Mutating a nanobody against D-fructose-6-phosphate amidotransferase

The target is D-fructose-6-phosphate amidotransferase from Chloroflexota, or possibly one domain of it: MSAYVVANVSINDPESYKSYSSQVPDTIAMYGGKFLVRGGGSKVLEGEWEPARTVIIEFPDMDSLNNWYYSKEYQAIIGIRETAATSNVFVVEGV

The starting binder is a 117-residue nanobody (VHH): EVQLVESGGGLVQPGGSLRLSCAASGGTSRDYWTGWFRQAPGKEREFVAAIQTYTGYPAYADSVKGRFTISADNSKNTAYLQMNSLKPEDTAVYYCAKRYRDGKFDWGQGTLVTVSS

The predicted pose of the binder on its target:
Amino acid sequence: MSAYVVANVSINDPESYKSYSSQVPDTIAMYGGKFLVRGGGSKVLEGEWEPARTVIIEFPDMDSLNNWYYSKEYQAIIGIRETAATSNVFVVEGV
Amino acid sequence: EVQLVESGGGLVQPGGSLRLSCAASGGTSRDYWTGWFRQAPGKEREFVAAIQTYTGYPAYADSVKGRFTISADNSKNTAYLQMNSLKPEDTAVYYCAKRYRDGKFDWGQGTLVTVSS
């Protein structure tokens, strides 16, 4: 059962964020992850909110996702995102 | 500088239980999560469990799911790992880790857990 990281990211410091963003692909690949959405264009169909940059990453299962999220490799760079952007990040199980 | 102190490790027979504690002192920053990692001889450090401070969301490695329970007492700045149904494969040095809002990441010195007949 696949697992997903879903993030909405409002970038405050684009230069710092680029440093984070450029390193993420290698960290997710180590754990079998792949981007499904990486900042693609978005439009609101219903509701009174505007999506910021949207990221969706698919992993083979929740264990792979947790191994990535709490990994030495990802945790070494997560601080850059936290200072460069305001984010809402959550995980969800697939079908 | 925040200081993390693990306790509760020891020698236990297969099927037994242990409760590890991780107490934090000296820090004033709100943490984002507390977790446990372990390192067996000759292996790399691996993730065991973590708990998000704000939401209380726990995560577990598949190898320990259903046997280990992570919890936190924020009033005591302490996190706990209840380890049940221990197996020889759980033998390792267990490290507490905390991730803080200012981007800092602290480790404890580790506590040895040995599961053996």

The site is a helical surface between target Asp63 and Thr83. At the start, binder Trp33, Phe37, Phe47 and Ala50 gather around target Tyr70, to which binder Gln52 makes a hydrogen bond. Binder Trp33 and Phe105 meet target Gln75, binder Tyr32 and Arg99 meet target Glu82, and binder Asp62 lies against target Asp63.

Every structure and every effect on binding described here comes from computation, not experiment. Numbering runs sequentially along each chain and follows no antibody scheme. Each candidate is made from, and compared with, the best design so far, called the working design.

Binder Gln52, in CDR2, hydrogen-bonds to target Tyr70. Gain, loss or no change from p.Gln52Glu?

A predicted loss, so the working design stands. The candidate has no reliable pose. Glutamate resembles glutamine in shape, which suggests that the added charge or the missing amide donor is responsible.

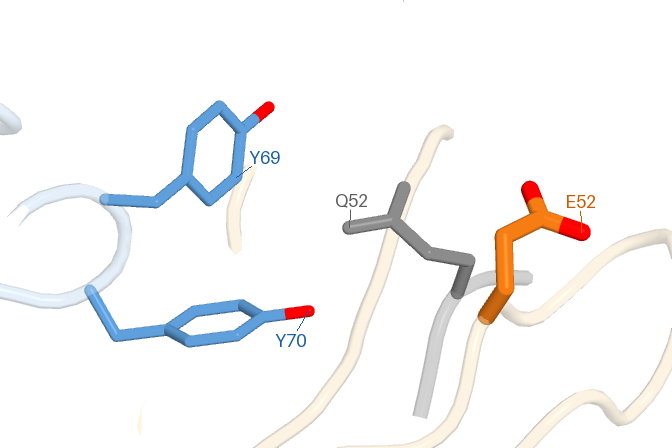
Binder p.Gln52Glu with target Tyr69 and Tyr70, showing the old side chain in gray, the new one in orange and target residues in blue. In every panel, a dashed line is a polar contact in that particular model; the text counts only contacts that most of the models share.

Binder Ala59, also in CDR2, grazes target Asn66 and Tyr70. If we swap in p.Ala59Leu, does the binder hold on any differently?

Yes, it is predicted to lose hold, and alanine stays. No dependable bound arrangement emerges, perhaps because the branched leucine needs more room than is available.

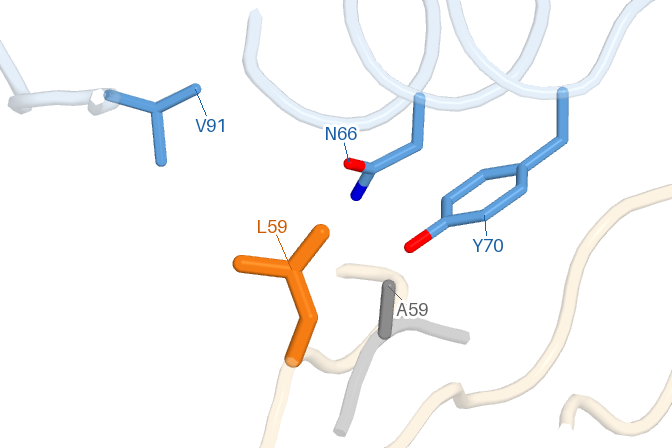
Binder p.Ala59Leu with target Asn66, Tyr70 and Val91.

Binder Arg30 and Asp31, in CDR1, make no lasting contact with the target. Does p.Arg30Ser + p.Asp31Ser tend to improve or spoil binding?

It seems to do neither in the model, and is not kept. Neither serine engages the target, so these positions probably lie too far out to matter much.

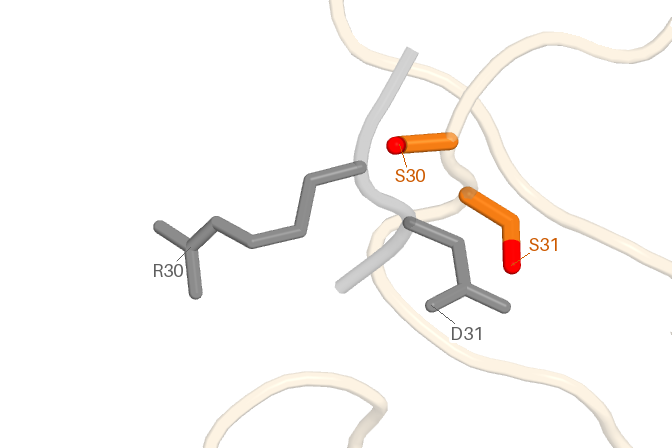
Binder p.Arg30Ser + p.Asp31Ser, with no target residue near enough to draw.

Binder Tyr32 in CDR1 rests on target Glu82, and binder Phe105 in CDR3 on target Gln75. Does p.Tyr32Arg + p.Phe105Leu bind more tightly than the working design?

Yes, more tightly by prediction, and it becomes the working design. Binder Arg32 forms a salt bridge with target Glu82, while binder Leu105 has no steady partner. Binder Ala59 settles against target Asn66 and Tyr70, and binder Lys65 pairs with target Asp63. The binder gives up the hydrogen bonds from its Trp33 to target Gln75 and from its Asp62 backbone to target Asp63, along with its Arg99 salt bridge. A positive charge facing target Glu82 plausibly helps, but neither mutation can be credited alone.

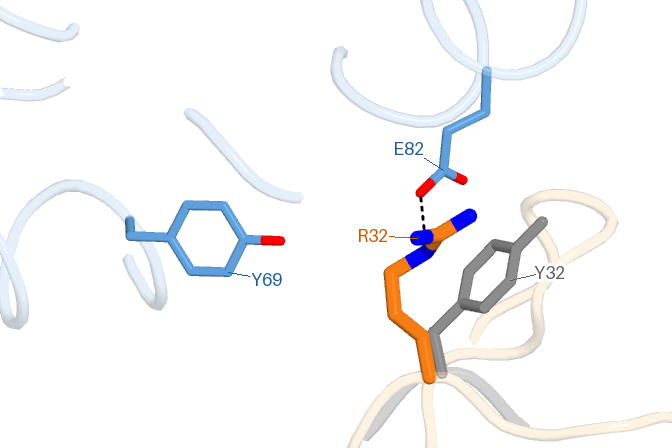
Binder p.Tyr32Arg with target Tyr69 and Glu82.

In CDR2, binder Ala50 sits against target Tyr70, and binder Tyr57 brushes target Met62, Asn66 and Val91. Gain, loss or no change from p.Ala50Met + p.Tyr57His?

A large predicted loss, and both are dropped. The binder cannot be placed with confidence. Methionine may crowd the target ring where a methyl group fits, although the histidine could share the blame.

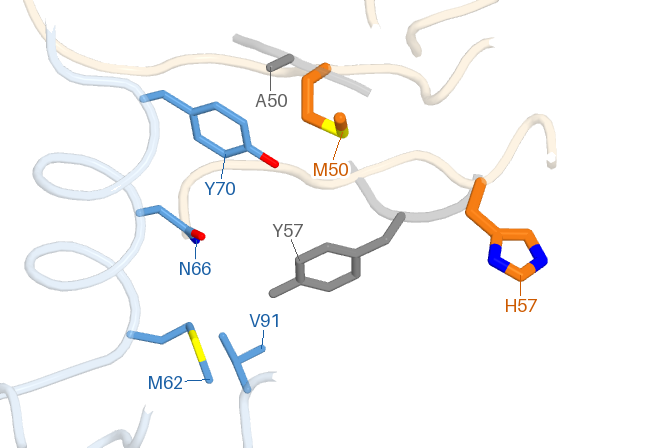
Binder p.Ala50Met + p.Tyr57His with target Met62, Asn66, Tyr70 and Val91.

Binder Gln52 still has its hydrogen bond to target Tyr70. If we swap in p.Gln52Phe, does the binder hold on any differently?

Not really; the computed hold is about the same, and glutamine stays. Binder Phe52 trades the hydrogen bond for packing against target Tyr69, and the aromatic contact may roughly repay what is lost.

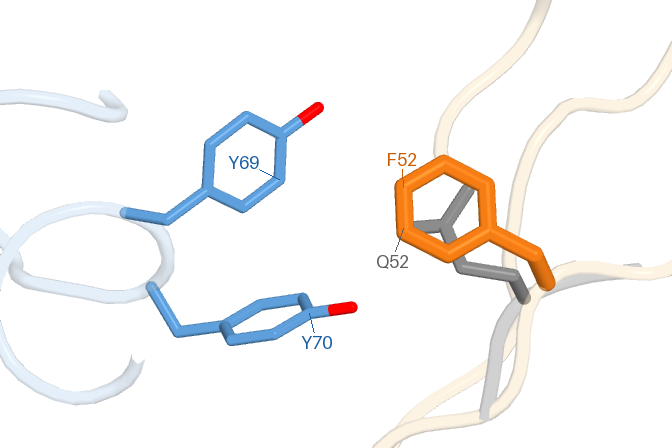
Binder p.Gln52Phe with target Tyr69 and Tyr70.

Binder Ala59 now nestles against target Asn66 and Tyr70. Would you expect p.Ala59Arg to improve or spoil binding?

It is predicted to spoil it badly, and is set aside. No trustworthy pose is found. As with leucine, a larger side chain seems hard to accommodate, and this one also brings a charge into close quarters.

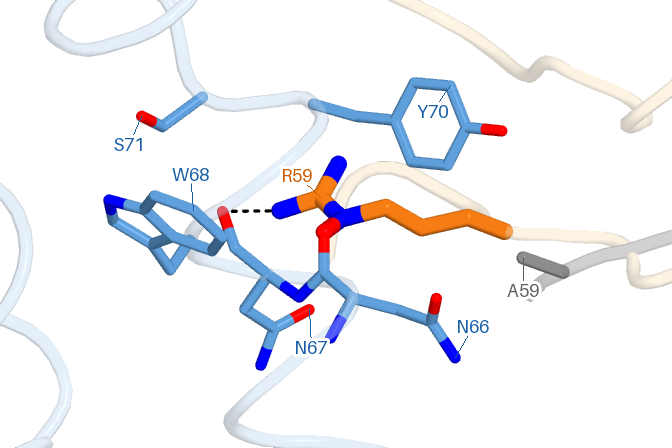
Binder p.Ala59Arg with target Asn66, Asn67, Trp68, Tyr70 and Ser71.

The methyl group of binder Ala50 lies against target Tyr70. Does p.Ala50Ser bind more tightly than the working design?

No, far less tightly in the model, so alanine remains. The pose is uncertain. Serine adds only a hydroxyl, which suggests that this spot is very snug or cannot satisfy a buried polar group.

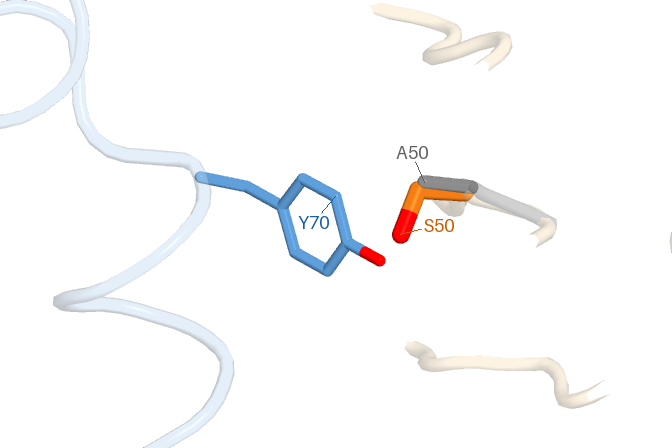
Binder p.Ala50Ser, laid onto the earlier design's pose, with target Tyr70.

Binder Arg32 has a salt bridge with target Glu82, which binder Tyr100 in CDR3 only just reaches. Gain, loss or no change from p.Arg32Gln + p.Tyr100Arg?

A large computed loss, and the pair is discarded. There is no convincing pose to inspect. Neutral glutamine cannot keep the salt bridge, and an arginine on another loop apparently does not make up for it, though either mutation could be the harmful one.

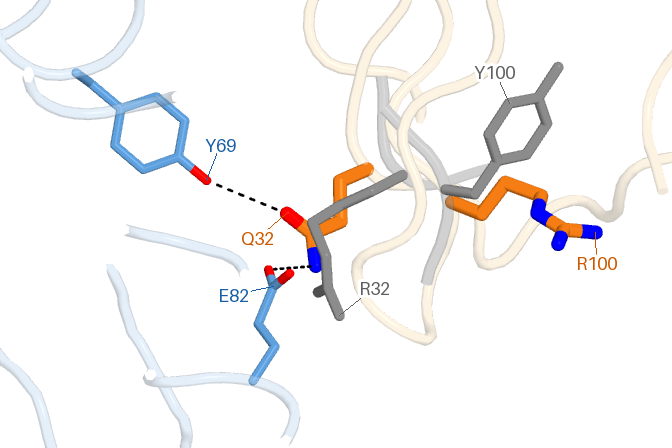
Binder p.Arg32Gln + p.Tyr100Arg with target Tyr69 and Glu82.

Binder Ala59 contacts target Asn66 and Tyr70. Binder Arg99, in CDR3, now lies along target Gln75 and hydrogen-bonds to its side chain and backbone. With p.Ala59Gln + p.Arg99Leu, does the binder hold on any differently?

Yes, its predicted hold is much weaker, and neither is kept. The model settles on no clear complex. Leucine lacks arginine's hydrogen-bond donors, and glutamine enlarges a position that seems short of space, so both are suspect.

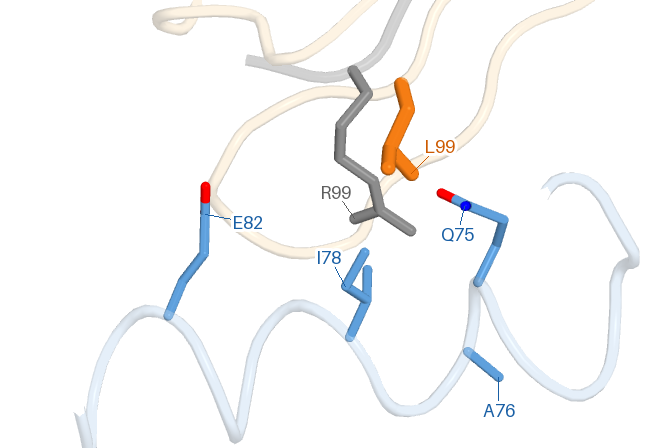
Binder p.Arg99Leu with target Gln75, Ala76, Ile78 and Glu82.

Binder Asp102, in CDR3, makes glancing contact with target Thr83. Does p.Asp102Gly tend to improve or spoil binding?

It improves predicted binding and enters the working design. The backbone of binder Gly102 hydrogen-bonds to target Glu82, and binder Arg101 bonds to that glutamate's backbone. Farther off, binder Tyr57 meets target Val91 and binder Asp62 regains its backbone bond to target Asp63, while binder Ala59 eases off target Asn66 and binder Lys65 loses its salt bridge. Removing a negative charge near target Glu82, together with glycine's flexibility, probably lets the loop come closer.

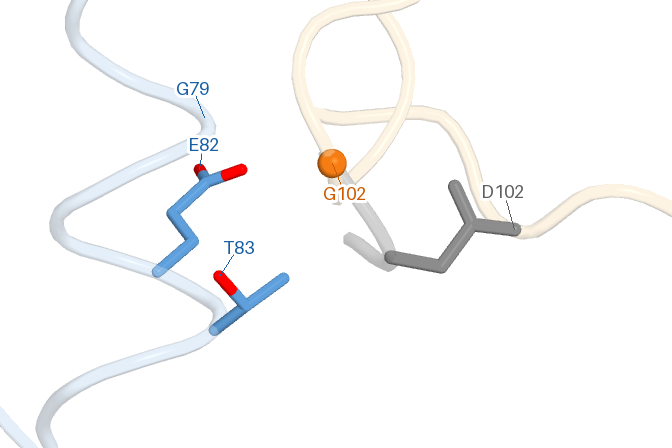
Binder p.Asp102Gly with target Gly79, Glu82 and Thr83.

Binder Trp33, in CDR1, lies against target Tyr70 and Gln75, while binder Ala59 now only skims target Asn66 and Tyr70. Does p.Trp33Tyr + p.Ala59Asn bind more tightly than the working design?

No, it is predicted to bind far less tightly, and is dropped. Its placement is unreliable. Tyrosine may fit poorly, but the earlier losses at binder position 59 make asparagine an equally plausible cause.

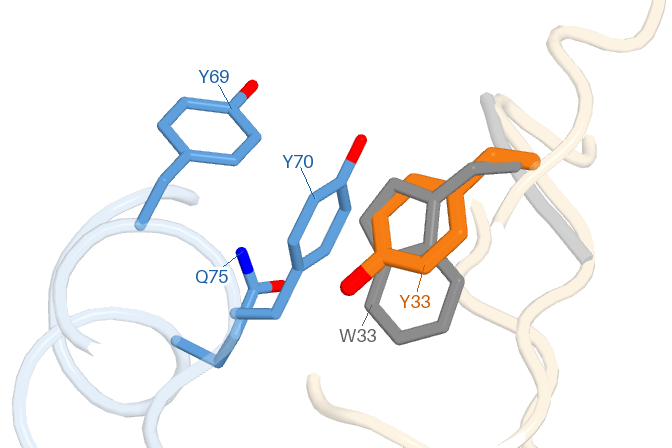
Binder p.Trp33Tyr with target Tyr69, Tyr70 and Gln75.

In this working design, binder Gln52 continues to hydrogen-bond to target Tyr70. Gain, loss or no change from p.Gln52Glu here?

A loss in predicted binding, so glutamine stays. Binder Glu52 also bonds to target Tyr70, and the contacts therefore do not explain the result. The cost of stripping water from a carboxylate is one possibility.

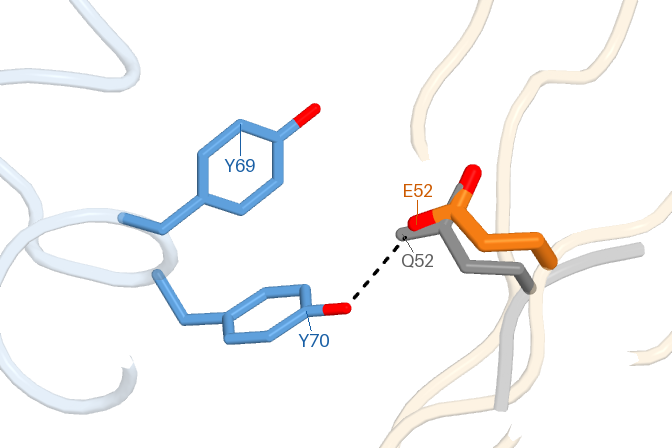
Binder p.Gln52Glu with target Tyr69 and Tyr70.

Binder Gly102 bonds through its backbone to target Glu82. If we swap in p.Gly102Val, does the binder hold on any differently?

Yes, it loses hold in the model, and glycine is retained. Binder Val102 touches target Gly79 in place of the backbone bond. Binder Arg101 loses its hydrogen bond and packing with target Glu82, and binder Tyr57 leaves target Val91. The bulkier, stiffer valine probably keeps the loop from its close approach.

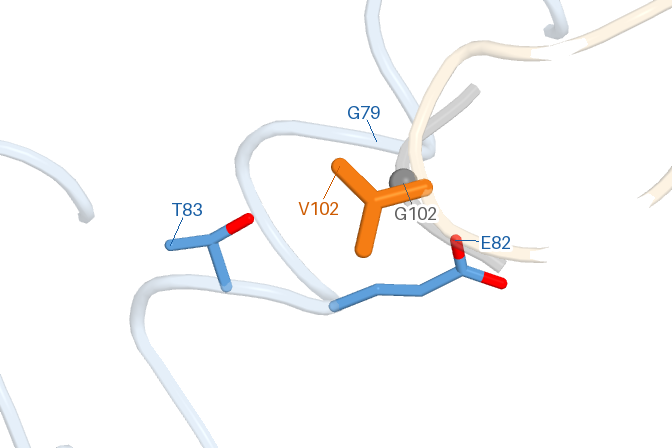
Binder p.Gly102Val with target Gly79, Glu82 and Thr83.

Binder Ala50 remains in contact with target Tyr70. Is p.Ala50Lys likely to improve or spoil binding?

It spoils computed binding severely, and is rejected. No credible pose results. A long, charged side chain presumably conflicts with the same snug, nonpolar contact that serine appears to disturb.

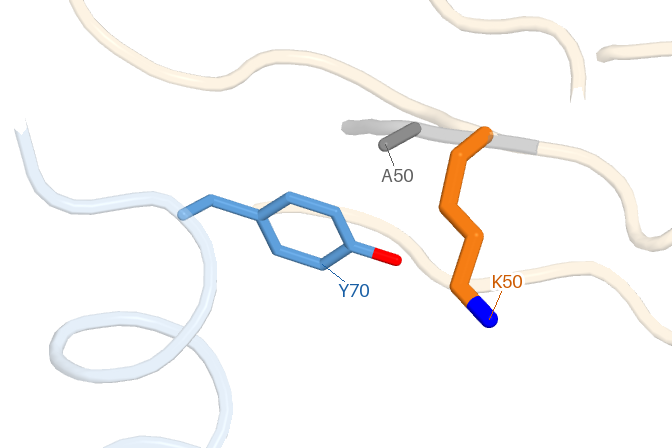
Binder p.Ala50Lys with target Tyr70.

Binder Tyr57 leans on target Val91, outside the helical site. Does p.Tyr57Ser bind more tightly than the working design?

Yes, it is predicted to bind more tightly, and is carried forward. Binder Ser57 has no persistent contact with the target, so the contacts leave the gain unexplained. A large ring at the rim may cost more than its packing returns.

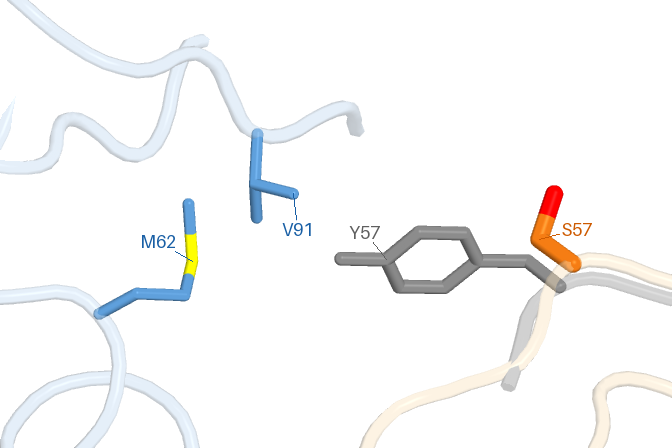
Binder p.Tyr57Ser with target Met62 and Val91.

With binder Ser57 now in the same loop, binder Gln52 keeps its bond to target Tyr70. Gain, loss or no change from p.Gln52Glu in this setting?

A large predicted loss, and the working design stands. Binder Glu52 preserves the hydrogen bond, and binder Arg99 even adds packing on target Gln75. Nothing in these contacts accounts for the drop, which again hints at a penalty for negative charge.

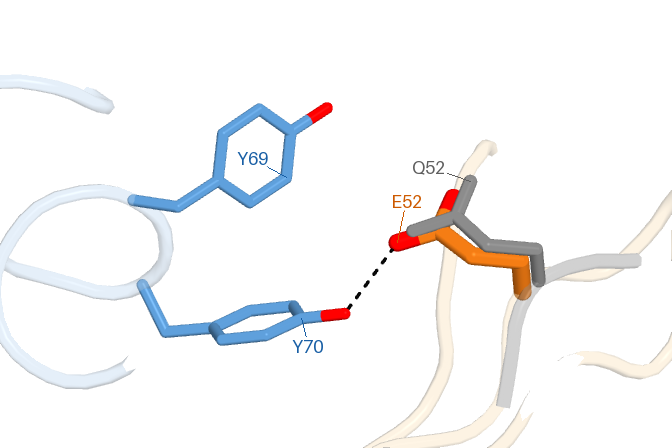
Binder p.Gln52Glu with target Tyr69 and Tyr70.

Binder Trp33 spans target Tyr70 and Gln75, and binder Gln52 bonds to the same tyrosine. If we swap in p.Trp33Arg + p.Gln52Glu, does the binder hold on any differently?

Yes, the modelled hold falls sharply, and both are dropped. The complex is poorly defined. Two new charges beside the target ring may be costly, but glutamate alone already gives a large loss, so the arginine cannot be judged separately.

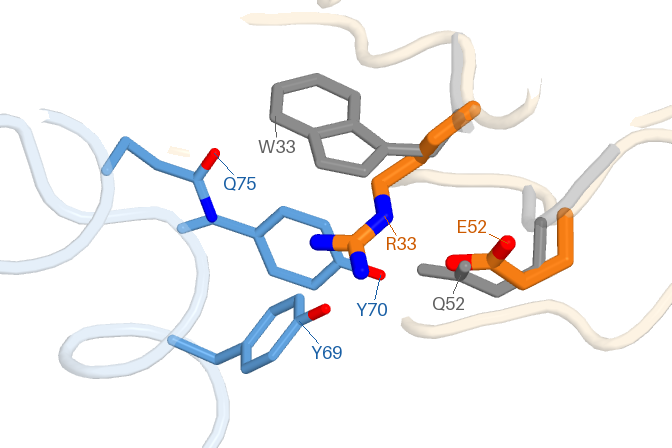
Binder p.Trp33Arg + p.Gln52Glu, laid onto the earlier design's pose, with target Tyr69, Tyr70 and Gln75.

Binder Trp33 still rests on target Tyr70 and Gln75, while binder Tyr54 in CDR2 has no regular partner on the target. Does p.Trp33Met + p.Tyr54Arg tend to improve or spoil binding?

It improves predicted binding and becomes the working design. Binder Met33 keeps both of tryptophan's packing partners, and binder Arg54 makes no lasting contact. Binder Phe37 returns to target Tyr70 and binder Leu105 reaches target Gln75, while binder Arg32 loses its salt bridge with target Glu82. Flexible methionine may let its neighbours settle, and arginine may add long-range attraction to an acidic target, but their shares cannot be separated.

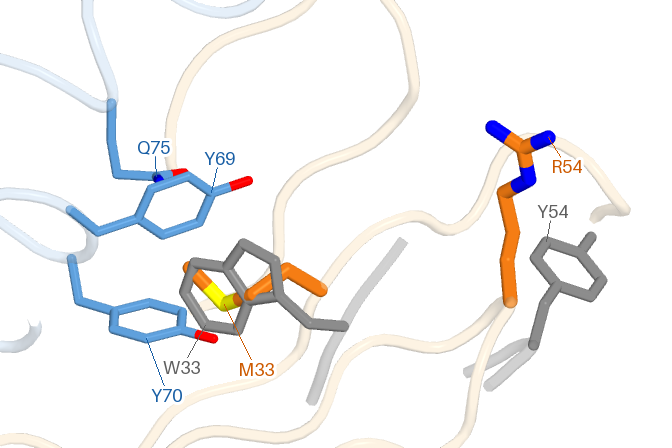
Binder p.Trp33Met + p.Tyr54Arg with target Tyr69, Tyr70 and Gln75.

The best design overall carries p.Tyr32Arg + p.Trp33Met + p.Tyr54Arg + p.Tyr57Ser + p.Asp102Gly + p.Phe105Leu. It is predicted to bind far better than the starting nanobody, and its interface is modelled with confidence.

Its sequence is: EVQLVESGGGLVQPGGSLRLSCAASGGTSRDRMTGWFRQAPGKEREFVAAIQTRTGSPAYADSVKGRFTISADNSKNTAYLQMNSLKPEDTAVYYCAKRYRGGKLDWGQGTLVTVSS

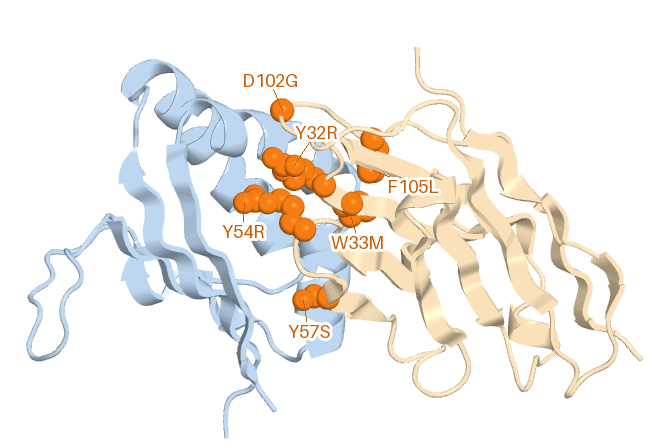
The whole final complex, with the target in pale blue, the binder in pale orange and the side chains that differ from the start as orange spheres.

The predictions favor a close, mostly nonpolar enclosure for target Tyr70, built from binder Met33, Ala50 and Ala59 with the framework residues Phe37 and Phe47. Both alanines are best left alone, since every candidate replacing either one fares worse. Binder position 52 suits a neutral residue: glutamine bonds to target Tyr70, and phenylalanine does about as well in the one setting where it is tried.

Along the rest of the site, they favor a CDR3 that lies close and offers hydrogen-bond donors and positive charge. Binder Arg99 bonds to target Gln75, rests on target Ile78 and forms a salt bridge with target Glu82, which binder Arg101 and the backbone of binder Gly102 also engage. Binder Lys104 and Leu105 cover target Ala76 and Gln75, respectively. At the other end, binder Asp62 makes a backbone bond to target Asp63 despite their like charges, and binder position 57 does well with a small serine.

The choices to avoid, by these predictions, are larger or polar side chains at binder positions 50 and 59, glutamate at 52, and aspartate or valine in place of glycine at 102.